The target was the phosphatidylglycerol/phosphatidylinositol transfer protein from Rhizophagus.

Target sequence: MTDASQLSQCSGNYPDPVIVTIIPDPPVFGQNIQFIVSLVPYITVEVGAFVDIQVNKPDMIIPFSVQQDICNDNYVNCPIPASNQQYHYTSPTYFLNGTESFTTYVKARLVNPDNTILSCVEGIFTILGGN

Starting nanobody, numbered sequentially along its chain: QVQLVESGGGLVQAGGSLRLSCAASRRTDGLHSMAWFRQAPGKEREFVAKILLELNAATYGDSVKGRFTISRDKGKNTVYLQMDSLKPEDTAVYYCAAVSSNRDRNEAEGFDYWGQGTQVTVSS

Computed backbone of the complex, before any changes:
């Protein structure tokens, strides 16, 4: 029970450090989840920025991917000007459908519209089985 | 290329429940997301719910959270909208939408395929 998701900075050189917190941690099927994101935007996060999320499920040869526009009046007001101050935002709520616990490897990248990768986190994302 | 067919609309009293269905007219394995939108007369089309098909992850519009549930059939490109605790302001034409792009959006412009709509009327 006690091993939560372990997301850490990707190897490589990324200008905008980021910390991602999952609520609840670990997430549970049949419950809503949200992500709380803290980044230092040393490089401006421009209008049109998105998060590119890759999920490598155990029975998949090719990772599932999704790109989420983060610039949203309710969550993130872009542009986020360059700064040495932490910027916090909370993701939309997601409801996870499923019954059995599983563990996946996730890679998430914040990407500007010019395809500059600003931030990258990766690691193990475990979802606990529900009732 | 993909045709979406809604069903399950009708007349229901306030406080009641209704279940909508949306099916692709033929199987497509390339869809990334499916969603429900609704439009009342004289209003703009409103996001209701979306499901990322591969992840089975759902998001909801603020006006329906806790009352509506989007779900999918395992192994089929069919989604459902269970609508509970219905209110007169839920009266609208409900549209099914789908997109094959992995670019995740809640605006109508983010969806390429649309159904014809099904009327839901909630009486007081």
């Amino acid at each position: 029970m006690t091993d939560a998701s372990q997301l850490s900075q990707c190897s490589g050189n990324y200008p905008d450090p980021v910390i991602v917190t999952i609520i609840p941690d670990p997430p549970v099927f049949g419950q809503n989840i949200q992500f709380i994101v803290s980044l230092v935007p040393y490089i401006t996060v421009e209008v049109g920025a998105f998060v590119d999320i890759q999920v490598n499920k155990p029975d998949m040869i090719i990772p599932f991917s999704v790109q989420q526009d983060i610039c949203n009046d309710n969550y993130v007001n872009c542009p986020i000007p360059a700064s040495n101050q932490q910027y916090h935002y909370t993701s939309p709520t997601y409801f996870l459908n499923g019954t059995e616990s599983f563990t996946t490897y996730v890679k998430a990248r914040l990407v500007n519209p010019d395809n500059t990768i600003l931030s990258c986190v990766e690691g193990i994302f475990t979802i606990l089985g529900g009732n | 290329q993909v045709q979406l067919v809604e069903s399950g609309g009708g007349l229901v009293q306030a406080g009641g429940s209704l279940r909508l269905s949306c099916a692709a007219s033929r199987r497509t394995d390339g869809l990334h997301s499916m969603a429900w939108f609704r439009q009342a007369p004289g209003k703009e089309r409103e996001f209701v719910a979306k499901i990322l098909l591969e992840l089975n992850a759902a998001t909801y519009g603020d006006s329906v959270k806790g009352r509506f549930t989007i779900s999918r059939d395992k192994g089929k490109n069919t989604v459902y909208l269970q609508m509970d605790s219905l209110k007169p302001e839920d009266t609208a034409v409900y549209y099914c939408a789908a997109v094959s792009s992995n670019r995740d959006r809640n605006e109508a412009e983010g969806f390429d395929y649309w159904g014809q709509g099904t009327q839901v009327t909630v009486s007081s």

All the structures and binding effects here were predicted by computation, not measured in a laboratory.

## Design 1: H32N

It was through H32N that the binder was first modified, and its predicted affinity held about steady. In CDR1, the binder's H32 had rested against the target's F64 and V66 and hydrogen-bonded to the backbone of S65. Asparagine kept that bond and the F64 contact, but no longer reached V66. An amide can offer much the same hydrogen bond as a histidine ring, which may be why the exchange mattered so little. The starting design remained the incumbent, our best so far.

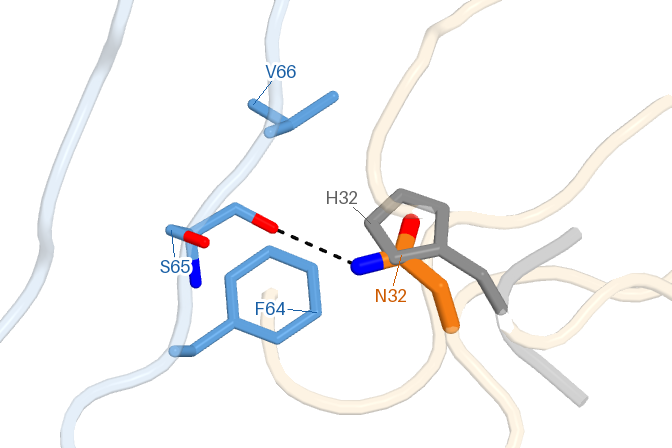
H32N beside the target's F64, S65 and V66, with the old side chain in gray, the new one in orange and the target's residues in blue. In every panel, a dashed line is a polar contact in that particular model; the description keeps to bonds found in a majority of the models.

## Design 2: N102G

Here N102G lowered predicted binding sharply. The binder's N102, in CDR3, had lain along a target strand, hydrogen-bonding to S65, packing on Q67 and pairing backbone to backbone with that same glutamine. With glycine, the model could not place the binder reliably, so we had no new contacts to inspect. Glycine has no side chain and lets a backbone move more freely, so it plausibly both removed an anchor and loosened the loop. The incumbent stayed.

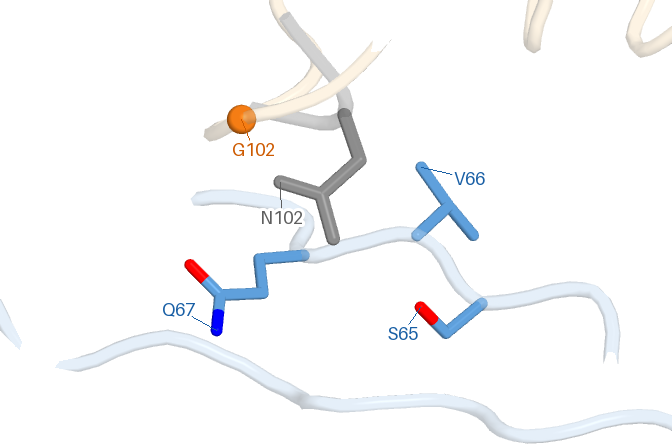
N102G with the target's S65, V66 and Q67.

## Design 3: L55F

If L55F was made, the binder was expected to bind worse. The binder's L55, in CDR2, had nestled against the target's V55 and F64, a nonpolar patch well suited to leucine. Phenylalanine is nonpolar too, yet it left the binding pose uncertain. My reading was that the patch was selective about shape, and that a broad, rigid ring fitted it less well. We kept the leucine.

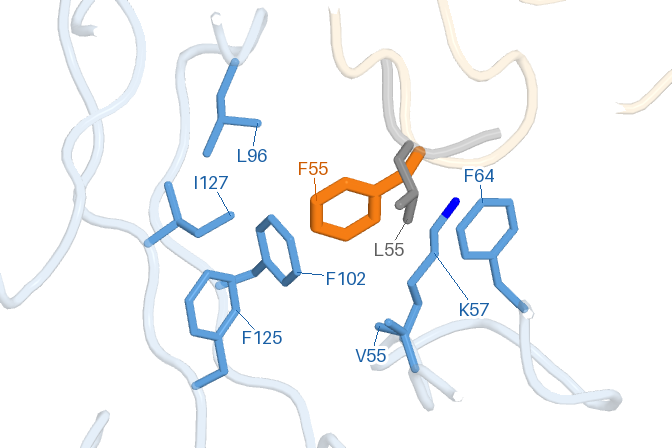
L55F among target residues including V55, F64, L96 and F102.

## Design 4: E54W

From what the model said, E54W likely diminished binding, and by a wide margin. Next door in CDR2, the binder's E54 had packed against the target's M60 and F64. You might expect tryptophan to enjoy such greasy neighbors, but no trustworthy pose emerged. Glutamate can lay its slim carbon stem on a nonpolar surface while keeping its charge exposed, here in the neighborhood of the target's K57. Tryptophan removed that charge and added considerable bulk, and either could have been the trouble. The mutation was dropped.

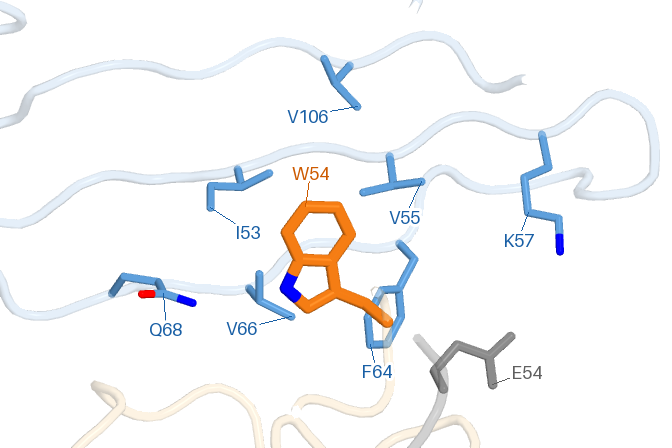
E54W among target residues including V55, K57, F64 and V66.

## Design 5: R103I

R103I in the binder was likely on par with the incumbent. In CDR3, R103 had leaned on the target's F50, whereas isoleucine only grazed Q67. Elsewhere, the binder's E107 came close to the target's D73, putting like charges together. Neither change showed up as a clear penalty, which suggested that the arginine's contact with F50 was not a major support. With nothing gained, the incumbent stood.

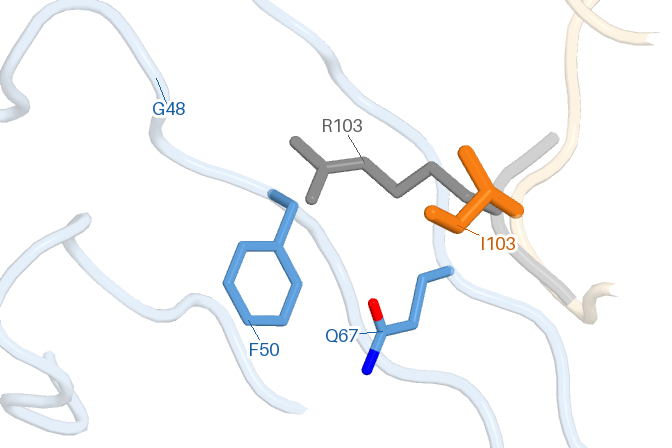
R103I with the target's G48, F50 and Q67.

## Design 6: D104Y

With D104Y as the modification, the binder's predicted affinity fell. Its D104, also in CDR3, had packed against the target's V66 and Q68, hydrogen-bonded to Q68 and paired with the backbone of Q67. The tyrosine version could not be positioned with confidence. A short carboxylate is a good partner for a glutamine amide, and tyrosine, whose hydroxyl sits at the far end of a ring, probably could not reproduce that close arrangement. Aspartate stayed.

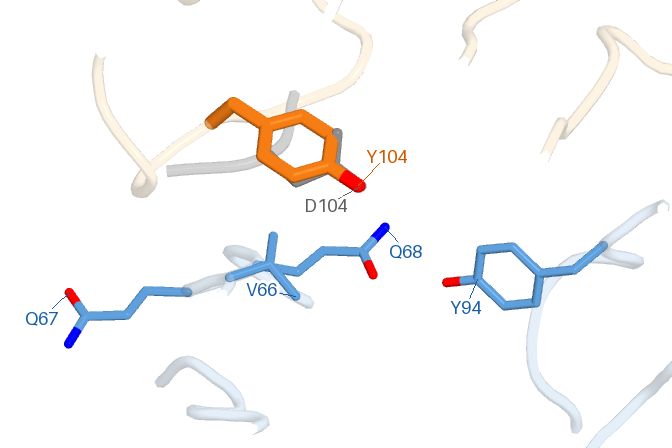
D104Y with the target's V66, Q67, Q68 and Y94.

## Design 7: N56Y

Here N56Y raised predicted binding. In CDR2, the binder's N56 had been devoted to the target's loop residue N97, packing against it and forming a web of hydrogen bonds. Tyrosine retained only the backbone-to-backbone bond from that web, but spread its packing across both N97 and G98. Farther away, the binder's A57 settled against the target's Y94, and its framework residue K74 formed a salt bridge with the target's E100.

Why might giving up hydrogen bonds help? Exposed polar groups can bond to water instead, so their net contribution is often small, while a glycine leaves room for a flat ring to lie close to the backbone. That fit, along with the new contacts elsewhere, probably outweighed the loss. N56Y was carried forward in the new incumbent.

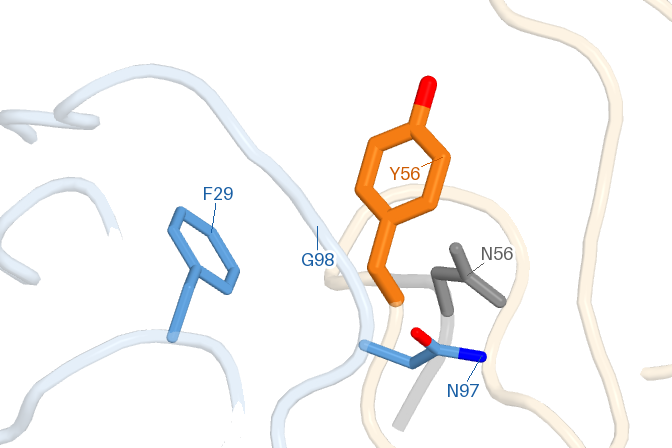
N56Y with the target's F29, N97 and G98.

## Design 8: Y56F+D104F

If Y56F+D104F was introduced, the binder was predicted to bind far worse. The incumbent's Y56 had covered the target's N97 and G98, while its D104 had held V66, Q67 and Q68 and by now also hydrogen-bonded to Y94. The double mutant had no dependable pose. Both mutations removed polar groups, a hydroxyl in CDR2 and a carboxylate in CDR3. The earlier D104Y result made a ring at binder position 104 a natural suspect, but we could not divide the blame. Neither mutation was kept.

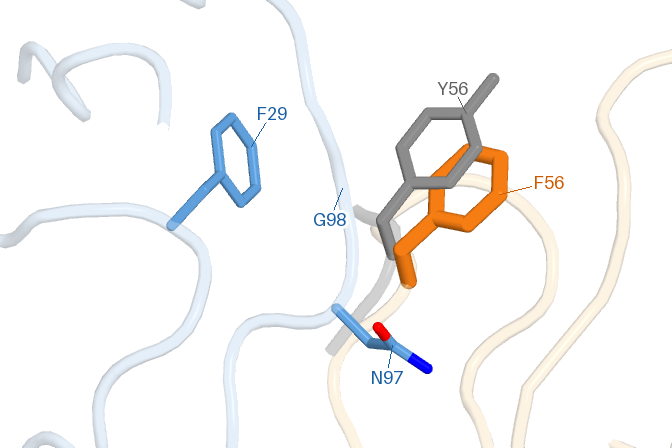
Y56F with the target's F29, N97 and G98.

## Design 9: A58V+N102A

According to the model, A58V+N102A likely weakened binding greatly. In CDR2, the binder's A58 had paired its backbone with the target's F95, and in CDR3 its N102 had engaged S65 and Q67. After the changes, the model could not settle on a binding arrangement. Valine might have crowded the close backbone pairing, and alanine lacks the amide that suited S65. The result echoed N102G, although with the mutations made together, either could have been responsible. The incumbent was unchanged.

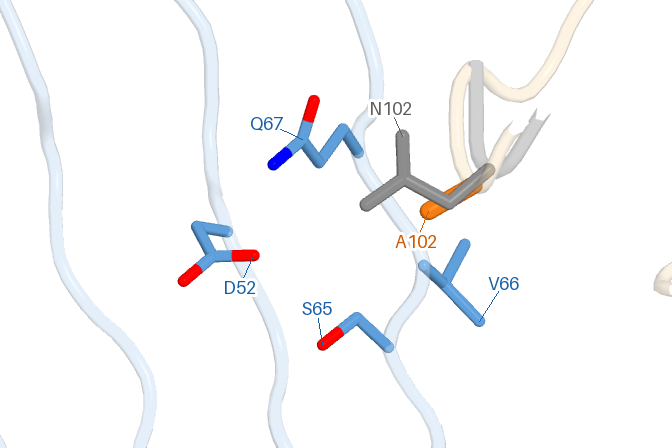
N102A with the target's D52, S65, V66 and Q67.

## Design 10: L55V

L55V in the binder likely made it poorer than the incumbent. The new valine still touched the target's V55 and F64, just as leucine had, so the identity of its partners did not explain the decline. Valine is shorter and branches closer to the backbone, and it may have filled the space less snugly. Taken with L55F, this pointed to a site that preferred leucine's size and shape to either a larger or a smaller nonpolar group. Leucine was retained.

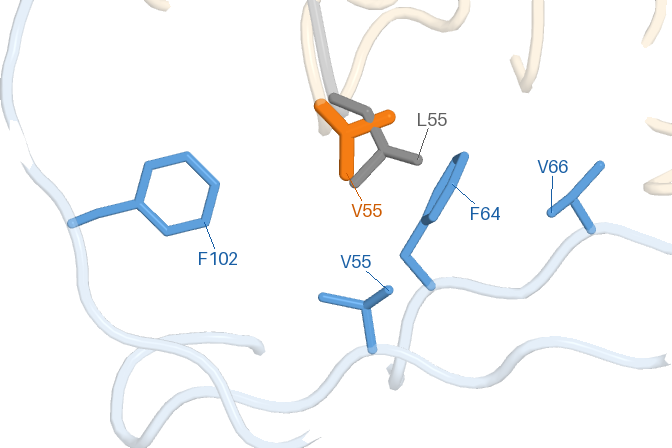
The binder's L55V with the target's V55, F64, V66 and F102.

## Design 11: N102Y

It was through N102Y that the binder was next altered, and its computed affinity dropped. Tyrosine preserved the backbone pairing and the packing with the target's Q67, but the hydrogen bond to S65 disappeared. This was a milder setback than glycine had caused. A reasonable inference was that a side chain able to pack on Q67 did part of the job at this CDR3 position, and that asparagine's compact amide completed it by bonding to S65. We stayed with asparagine.

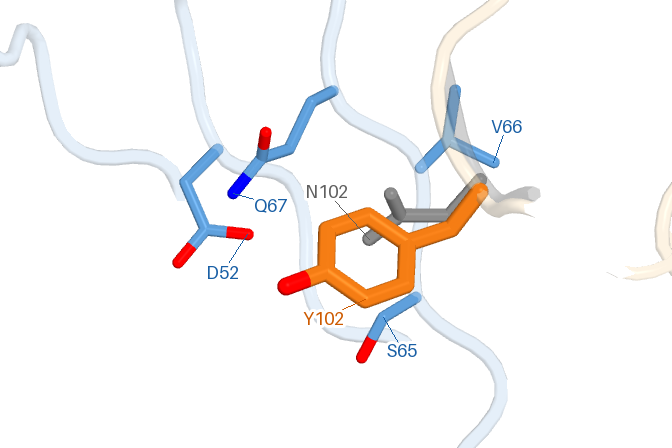
N102Y with the target's D52, S65, V66 and Q67.

## Design 12: T59S

Here T59S reduced predicted binding. The binder's T59, in CDR2, had packed against the target's Y94, and serine barely brushed it. The two side chains share a hydroxyl and differ by just a methyl group, so that methyl probably supplied useful contact with the aromatic ring. Threonine's branching may also have helped keep the backbone extended. The incumbent held.

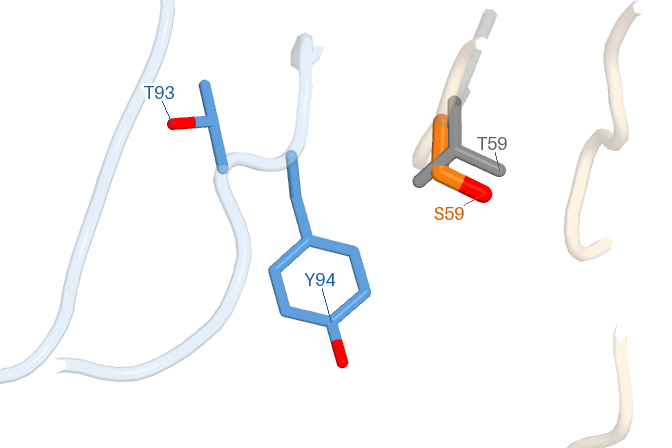
T59S with the target's T93 and Y94.

## Design 13: H32N

If H32N was made now, on the incumbent carrying N56Y, the binder was expected to bind better. Histidine and asparagine both packed on the target's F64 and hydrogen-bonded to the backbone of S65, so the contacts offered no clear explanation. One thing did differ from our first attempt: in this incumbent, H32 already lacked its contact with V66, so there may have been less to lose by shrinking it. A mutation that had looked neutral in one background thus helped in another, and H32N joined N56Y.

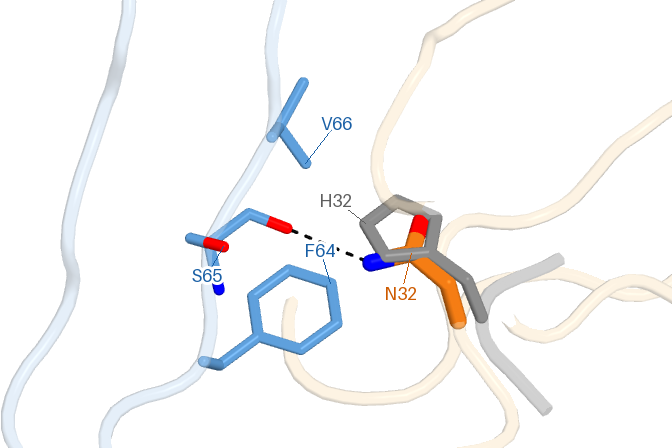
H32N with the target's F64, S65 and V66.

## Design 14: V99T+S100T

From what the model said, V99T+S100T likely enhanced binding. Neither of these CDR3 positions made lasting contact with the target, before or after, so direct interactions could not account for the gain. Threonine favors extended backbones, and the pair may have helped shape the loop that presents the binder's N102 and D104. That remained a conjecture, and neither mutation was tested alone. Both went into the new incumbent.

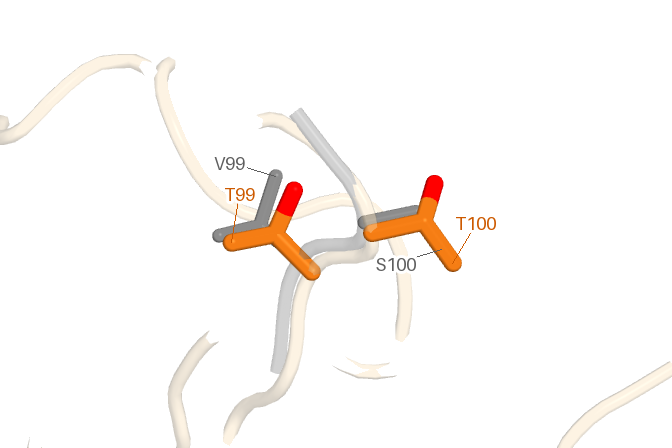
V99T+S100T, with no target residue near enough to be drawn.

## Design 15: Y56R

Y56R in the binder likely made it far poorer than the incumbent. Arginine kept the backbone bond and the packing with the target's N97, but gave up G98. The losses spread: the salt bridges from the binder's E54 to the target's K57 and from its K74 to the target's E100 both vanished, as did the packing of its A58 on the target's F95. The binder's R103 picked up a contact with the target's Q67, evidently little compensation. A flexible, positively charged side chain apparently could not seat CDR2 as tyrosine had, and the mutation was discarded.

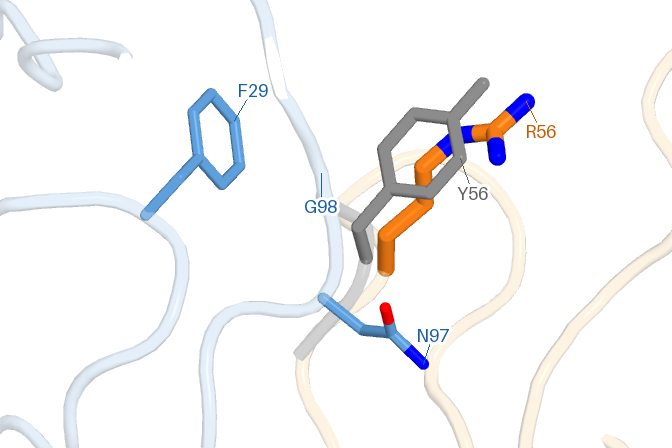
Y56R with the target's F29, N97 and G98.

## What the predictions favored

The best design overall was design 14, carrying H32N+N56Y+V99T+S100T. It was predicted to bind far better than the start, with a confidently modelled interface.

Final sequence: QVQLVESGGGLVQAGGSLRLSCAASRRTDGLNSMAWFRQAPGKEREFVAKILLELYAATYGDSVKGRFTISRDKGKNTVYLQMDSLKPEDTAVYYCAATTSNRDRNEAEGFDYWGQGTQVTVSS

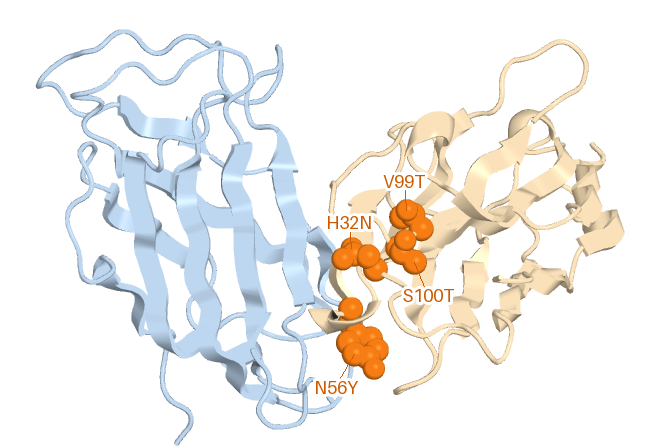
The whole final complex, with the target in pale blue, the binder in pale orange and the side chains that differ from the start as orange spheres.

So what did this target want? The predictions favored a binder that paired its backbone with the target's Q67, F95 and N97, and supported those bonds with closely fitted side chains. Along the target's S65 to Q68 strand, that meant compact polar residues: the binder's N32 and N102 bonding to S65, and its D104 bonding to Q68 and to nearby Y94. The patch around the target's V55 and F64 suited leucine at binder position 55, with E54 alongside, packing on M60 and F64 and pairing with K57.

At the target's Y94 to G98 stretch, the predictions favored the binder's T59 against Y94 and its Y56 across N97 and G98, accompanied by A58 against F95 and a salt bridge from framework K74 to the target's E100. Threonines at binder positions 99 and 100 were favored as a pair despite making no steady contact, and position 103 tolerated isoleucine.

The changes to avoid in the binder, by these predictions, were bulky rings at 54, 55, 102 and 104, trimming the side chains at 55, 59 or 102, and arginine at 56. An aromatic substitution helped only at position 56, where the target's loop appeared to offer a surface for it to lie on.